# Fitting a helical minibinder to ribosomal protein uS11

The site on small ribosomal subunit protein uS11 poses a mixed chemical problem. Aromatic and aliphatic side chains lie among polar loops, lysines and exposed backbone, so a binder must cover the greasy parts while compensating polar groups for the water it displaces.

Target sequence: MKLYKKRGIIYIHSTFNNTISTLTDVFGNTIVWYSAGILGYKGPKKSTSLASQLISEKITISILKNNIKVVDIYIKGLGLGKETTLRIINNSGIFIRSITDITPIPHNGCRKKKKRRV

The starting minibinder had 77 residues and met this surface mainly through two helices.

Starting sequence: ESLGRRAHRMLMRIGDAEEHASPAAMRKYERIMYGLQAAQERFGEAFQTGEQDPELDAILTRLEAALAEVEAEVANQ

In silico complex, binder last:
């Protein structure tokens, strides 16, 4: 069973101005991190899906290097790269245990009306 | 507090700040991010293992001070 293998946490902070991805251990200690600016992207390209793809590839390499098999993912922001990041991590053979959106801004949706019926 | 958790907290603070940052503030946050990258490249194992490293501690302390300075400058605008 892989469920008690080494586990990591990925934080994806995707904004209009930048994309930052951080890999931590389960205690929140940073193992590695990458941002579009550090990878050489400038101006509008810092938030593109191409920048997110490169960041996700580097994070994935670090996950595998550290023998991490299972990840929890926390996503913040409404930038363009979050779906690209999730696709790349999922395709790399890393088991995604959970995905949580921690964006502080409330979303429009029908969910709150549905809950009031019970 | 471990050196890795300090670094993580700085990264989260910077990410939150960059959401609405002016171009001038963005440049200052980016300089701090480059400092964190240099620390990551030089001391990467110390972040993973939680080993105490006085030089890394000093570097993170300097970067934390720089981040606080930028946050104060932004708040005065």
């Amino acid at each position: 069973m892989k469920l008690y293998k080494k586990r990591g946490i990925i934080y994806i902070h995707s904004t209009f101005n930048n994309t930052i991805s951080t890999l931590t251990d389960v205690f929140g200690n940073t193992i590695v991190w990458y941002s579009a600016g550090i990878l050489g992207y400038k101006g509008p390209k810092k938030s593109t899906s191409l920048a997110s793809q490169l960041i996700s590839e580097k994070i994935t390499i670090s996950i595998l290097k550290n023998n991490i098999k299972v990840v929890d993912i926390y996503i913040k922001g409404l930038g363009l790269g979050k779906e690209t990041t999730l696709r790349i991590i999922n395709n790399s053979g890393i088991f995604i245990r959970s995905i949580t959106d921690i964006t502080p801004i409330p979303h429009n949706g029908c969910r709150k009306k549905k809950k009031r019926r019970v | 507090e471990s050196l890795g958790r300090r670094a993580h907290r700085m990264l989260m603070r910077i990410g939150d700040a960059e959401e609405h940052a002016s171009p001038a503030a963005m440049r200052k946050y980016e300089r701090i991010m480059y400092g964190l990258q240099a620390a990551q490249e030089r001391f990467g194992e110390a972040f993973q293992t939680g080993e105490q490293d006085p030089e890394l501690d000093a570097i993170l302390t300097r970067l934390e001070a720089a981040l606080a300075e930028v946050e104060a400058e932004v708040a005065n605008q």

All structures and binding effects described here were computed, not measured. Each variant was made from the best design so far, called the parent, and compared with it. Mutations were always in the binder.

## 1. Arg5Thr and Glu30Trp

Arg5, in the first helix, hydrogen-bonded to the backbone of target Phe27 and rested against target Asn29. Glu30, in the second helix, formed a salt bridge with target Lys46.

With both replaced, predicted affinity was lower, and the parent was kept. The variant could not be placed reliably on the target. Trading a charge pair for a bulky indole may have hurt, but this comparison could not separate the two mutations.

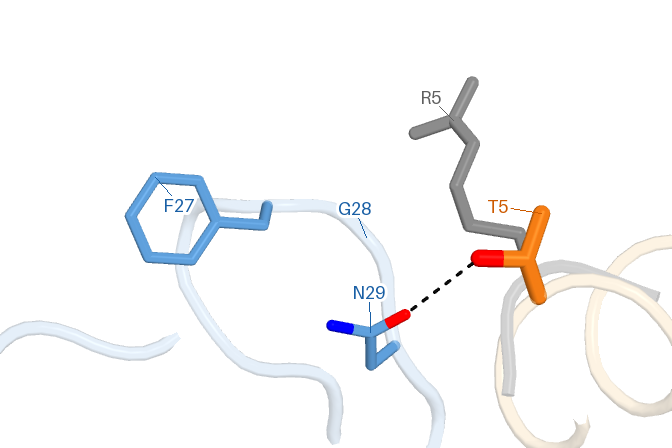
Arg5Thr beside target Phe27, Gly28 and Asn29, with the old side chain gray, the new one orange and target residues blue. Only one of the repeated predictions is pictured each time, with dashes for its possible hydrogen bonds; some don't hold up in repeat predictions, and the text doesn't count them.

## 2. Glu30Tyr

This time only Glu30, the partner of target Lys46, was changed. The modelled interface deteriorated and the mutation was dropped. No dependable binding geometry emerged, but a plausible explanation is that neutral tyrosine cannot match a carboxylate's attraction to lysine.

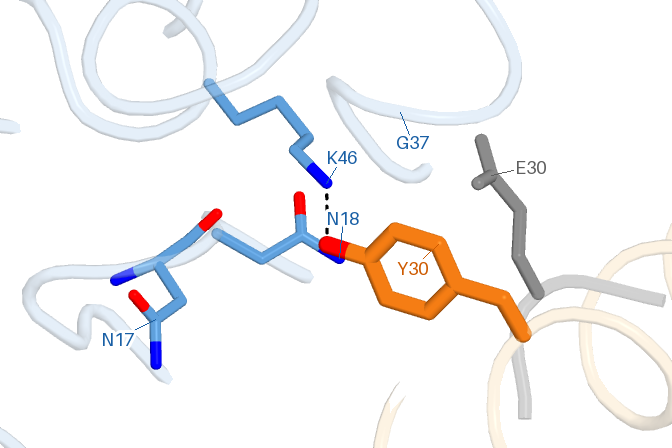
Glu30Tyr with target Asn17, Asn18, Gly37 and Lys46.

## 3. Ala7Ile

Ala7, in the first helix, only grazed target Thr30. Isoleucine improved the modelled interface, and this variant became the parent.

Ile7 packed against that threonine, probably filling space that a methyl group had left open. Elsewhere, binder Gln40 gained a hydrogen bond to target Trp33, while binder Tyr34 lost one to the backbone of target Gly37.

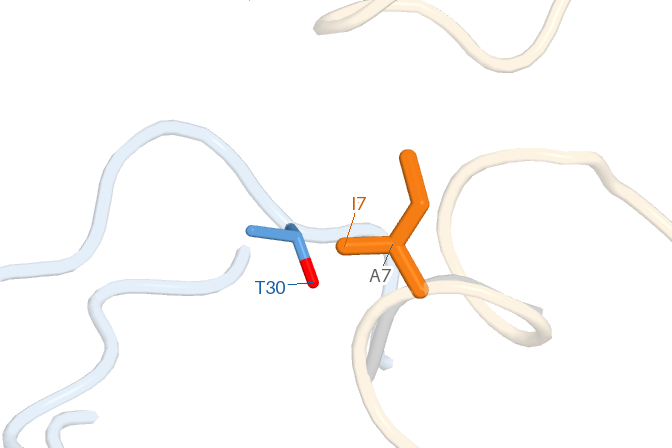
Ala7Ile next to target Thr30.

## 4. Glu18Met

Glu18, in the first helix, lay against target Asn18 and hydrogen-bonded to it, while its backbone bonded to target Asn17. Predicted affinity was lower with methionine, so the parent stood.

Met18 retained only the backbone bond. Methionine has similar reach but is a poor hydrogen-bond acceptor, which likely made it a worse partner for asparagine. Binder Gln40 also lost its new bond to target Trp33.

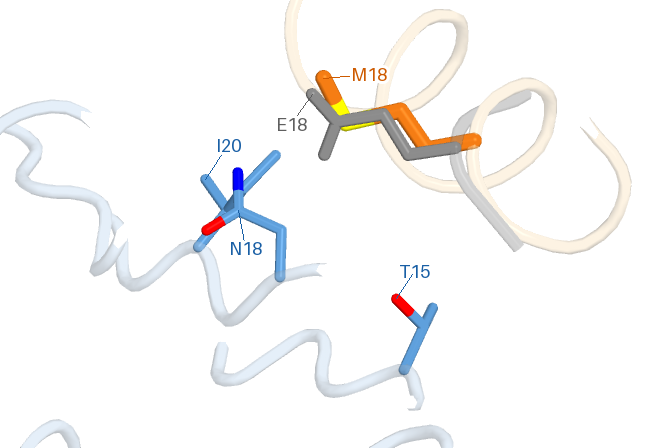
Glu18Met near target Thr15, Asn18 and Ile20.

## 5. Glu18Asp and Glu19Arg

One mutation shortened Glu18, the partner of target Asn17 and Asn18. The other reversed the charge of Glu19, which lightly brushed target Thr15 and Asn17.

The modelled interface deteriorated sharply, and both were discarded. There was no trustworthy complex to inspect. Aspartate may have fallen short of its partner, or arginine may have been unwelcome on a lysine-rich target, but neither was tested alone.

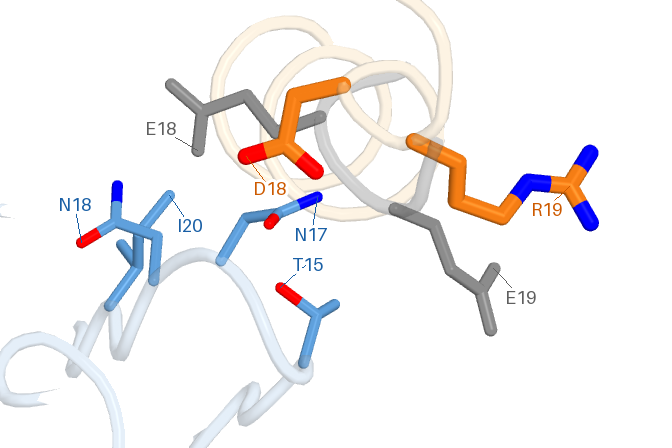
Glu18Asp and Glu19Arg with target Thr15, Asn17, Asn18 and Ile20.

## 6. Glu18Gln

Here Glu18, facing target Asn17 and Asn18, lost its charge but kept its length. Predicted affinity was essentially unchanged, and glutamate stayed.

Gln18 reproduced the parent's contacts at this position. Set beside the methionine result, this suggests that hydrogen bonding at a suitable reach mattered more than charge. The bond from binder Gln40 to target Trp33 vanished here too, so its loss probably did not explain the methionine penalty.

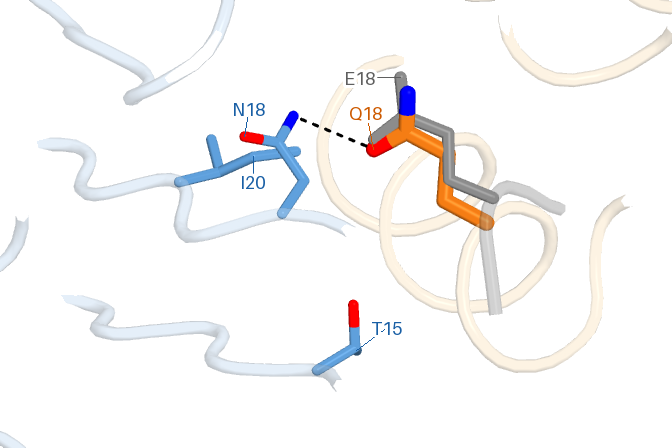
Glu18Gln alongside target Thr15, Asn18 and Ile20.

## 7. Arg5Ala

Alanine removed most of Arg5, which had reached the target's Phe27 backbone and Asn29. The modelled interface fared about as well as before, and the parent was retained.

Ala5 made only glancing contact with target Gly28 and Asn29, while binder Asp16 settled against target His13. The arginine's hydrogen bond was apparently dispensable, as bonds that compete with water often are. This also casts suspicion on Glu30Trp in variant 1, although threonine need not behave like alanine.

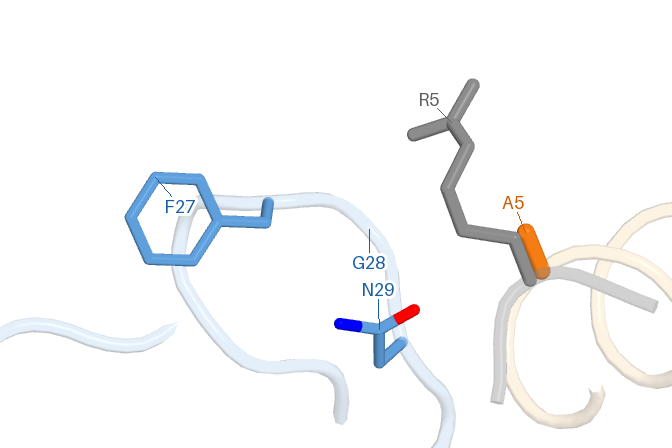
Arg5Ala beside target Phe27, Gly28 and Asn29.

## 8. Asp16Leu and Glu18Gly

In the first helix, Asp16 formed a salt bridge with target Lys76, and Glu18 engaged target Asn17 and Asn18. Replacing both gave far lower predicted affinity, and the variant was set aside.

Its position on the target was uncertain. The pair removed two polar side chains, and glycine may also have loosened the helix, but the cost could not be divided between them.

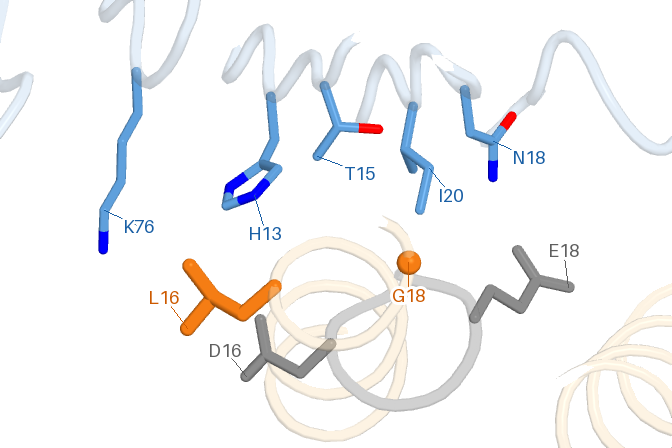
Asp16Leu and Glu18Gly with target His13, Thr15, Asn18, Ile20 and Lys76.

## 9. Ile14Leu

Ile14, in the first helix, made marginal contact with target Ile20. With its isomer leucine, the modelled interface deteriorated, so isoleucine remained.

Leu14 had no persistent target contact. Farther away, binder Gln48 left target Ile31, and binder Gln40 exchanged its bond to target Trp33 for one to the Ile31 backbone. These shifts do not clearly explain the result.

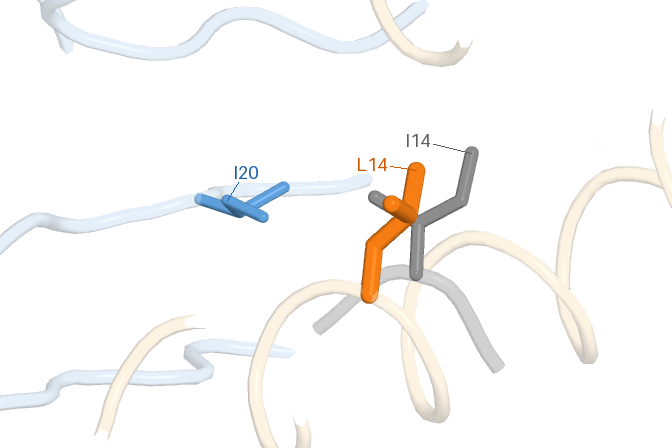
Ile14Leu near target Ile20.

## 10. Gly44Asn

Gly44, in the second helix, had no lasting contact with the target. Predicted affinity was higher with asparagine, which was carried forward.

Asn44 hydrogen-bonded to the backbone of target Ile31. Binder Gln37 and Gln40 also gained bonds to the backbones of target Trp33 and Thr30, respectively. This row of amides along the target strand seems to have outweighed two losses: binder Gln40's bond to target Trp33 and binder Gln48's packing against target Ile31. Replacing flexible glycine may also have steadied the helix.

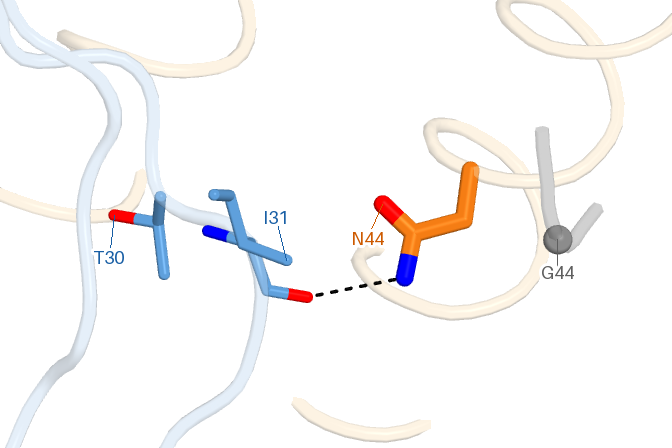
Gly44Asn with target Thr30 and Ile31.

## 11. Ser2His

Ser2, in the loop before the first helix, hydrogen-bonded to target Asn29. Histidine lowered predicted affinity and was not kept.

His2 scarcely reached that asparagine, and new packing against it by binder Glu1 did not make up the difference. The small hydroxyl probably offered a bonding geometry that the larger ring could not reproduce.

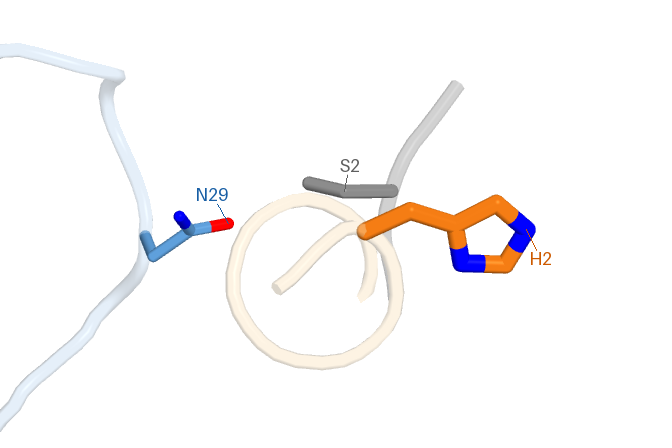
Ser2His next to target Asn29.

## 12. Phe43Tyr

Phe43, in the second helix, just skimmed target Thr30. When its ring gained a hydroxyl, the modelled interface improved, giving a new parent.

Tyr43 made only faint contact with target Asn29 and Thr30, and no new hydrogen bond appeared. A more polar ring might suit this edge of the site, but the contacts leave the gain unexplained.

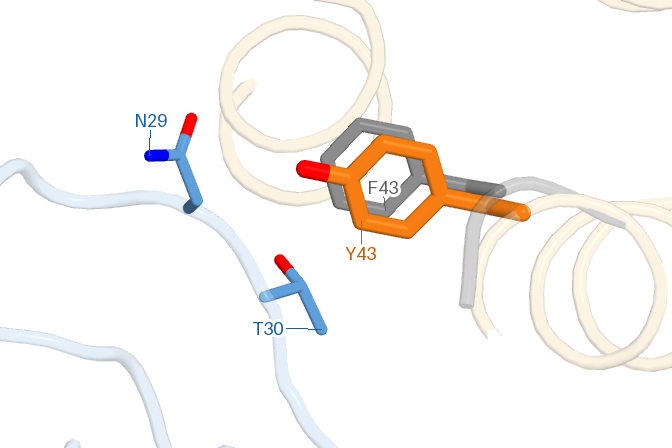
Phe43Tyr near target Asn29 and Thr30.

## 13. Glu30Tyr

Glu30 still paired with target Lys46 when tyrosine was tried in the updated parent. Predicted affinity was much lower, and glutamate was again retained.

Tyr30 lay against target Gly37 with no salt bridge, while binder Asp16 gained a hydrogen bond to target His13. Together with the earlier aromatic substitutions, this points to a cost from lost charge, added bulk or both.

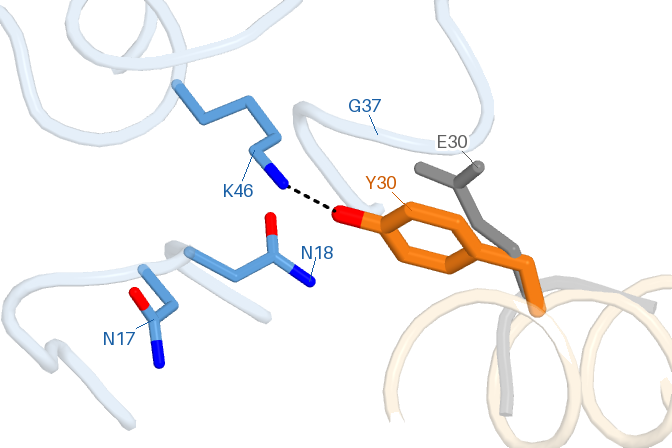
Glu30Tyr among target Asn17, Asn18, Gly37 and Lys46.

## 14. His8Leu

His8, in the first helix, packed against target Tyr11 and Thr24, and its backbone bonded to target Thr30. Leucine left predicted affinity roughly level, so histidine stayed.

Leu8 touched all three residues plus target Gly28, though without the backbone bond, suggesting that packing was this position's main job. Binder Gln40 gained a bond to target Thr30, while the salt bridge from binder Glu30 to target Lys46 disappeared. Either the gains offset that loss, or the bridge alone did not account for the sensitivity of position 30.

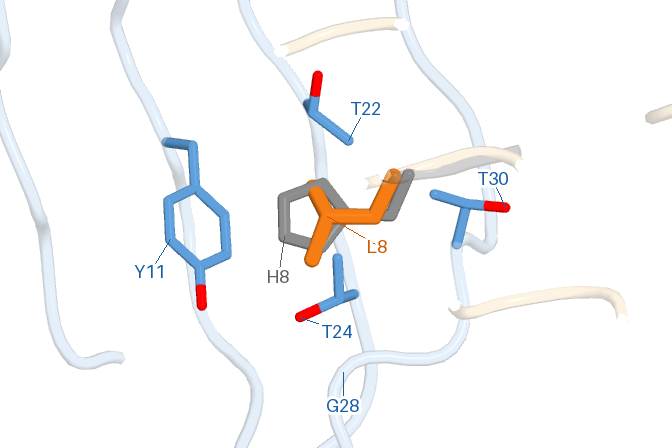
His8Leu with target Tyr11, Thr22, Thr24, Gly28 and Thr30.

## 15. Tyr43Val

Valine replaced Tyr43, whose ring sat at the fringe of target Asn29 and Thr30. The modelled interface neither improved nor deteriorated appreciably, and tyrosine was kept.

Val43 made no sustained target contact, and binder His8 and Gln40 adjusted their contacts with target Thr30. Since valine did about as well, tyrosine's earlier advantage over phenylalanine was unlikely to reflect a specific bond from its hydroxyl.

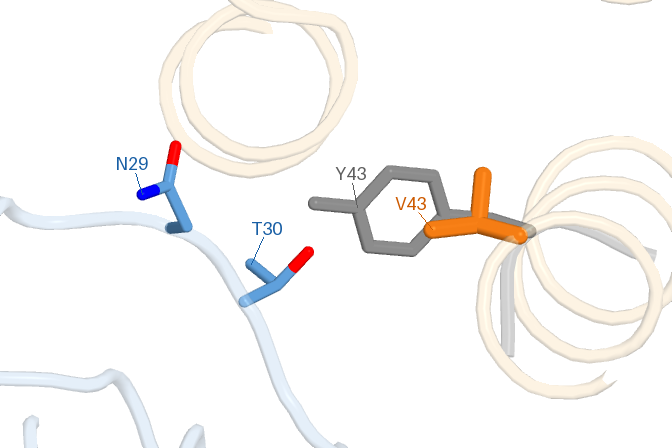
Tyr43Val beside target Asn29 and Thr30.

## 16. Leu3Pro and Gln48Arg

Neither Leu3, at the start of the first helix, nor Gln48, in the second, consistently touched the target in this parent. Predicted affinity was higher with the pair of mutations, and both were adopted.

Pro3 and Arg48 also lacked stable target contacts, so the interface offers no direct explanation. Proline can suit a helix's first turn, but neither mutation can be credited individually.

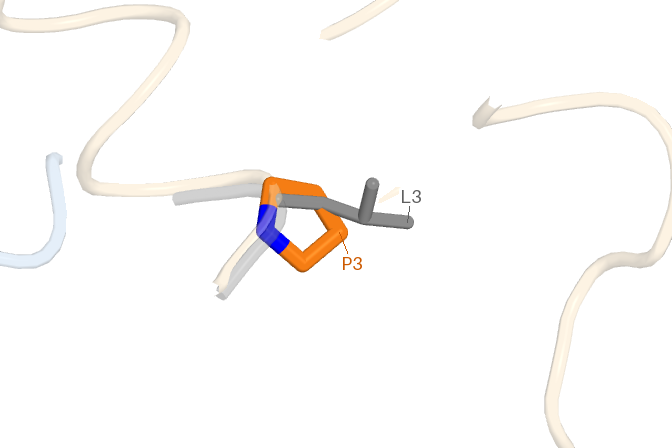
Leu3Pro, with no target residue close enough to be drawn.

## What this target wants from a binder

Variant 16 was the best overall, with far higher predicted affinity than the start and a confidently modelled interface. It carried Leu3Pro, Ala7Ile, Phe43Tyr, Gly44Asn and Gln48Arg.

Final sequence: ESPGRRIHRMLMRIGDAEEHASPAAMRKYERIMYGLQAAQERYNEAFRTGEQDPELDAILTRLEAALAEVEAEVANQ

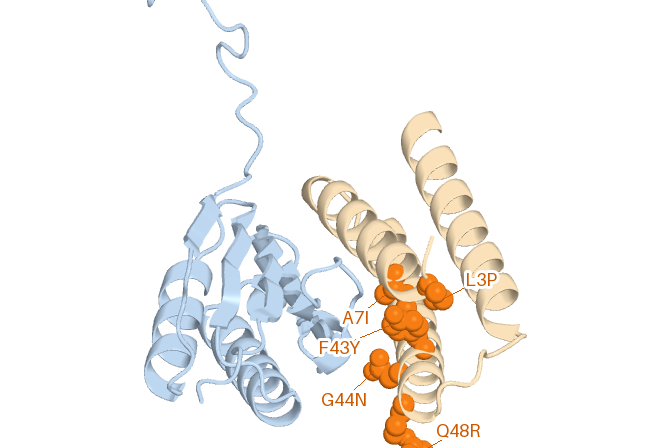
The final complex, with the target pale blue, the binder pale orange and side chains that differ from the start as orange spheres.

In the final model, binder Leu11, Met33, Tyr34 and Leu36 covered the hydrophobic patch at target Trp33 and Ile38, while binder Gln37 and Gln40 bonded to nearby target backbone. None of these was mutated, so their tolerance is unknown.

Around that core, the predictions favor a larger aliphatic side chain at binder position 7, against target Thr30, and asparagine at 44, against the backbone of target Ile31. They also favor serine at 2 for target Asn29, glutamate or glutamine at 18 for target Asn18, and glutamate at 30 near target Lys46. Binder Asp16 paired with target Lys76, although its value was never isolated. Binder position 8 accepted histidine or leucine, position 5 tolerated alanine, and position 43 needed no aromatic ring.

The predictions argue against aromatics at binder position 30, loss of side-chain hydrogen bonding at 18, histidine at 2 and even the conservative change to leucine at 14. Overall, they favor a covered hydrophobic patch bordered by polar side chains whose length and chemistry match their partners.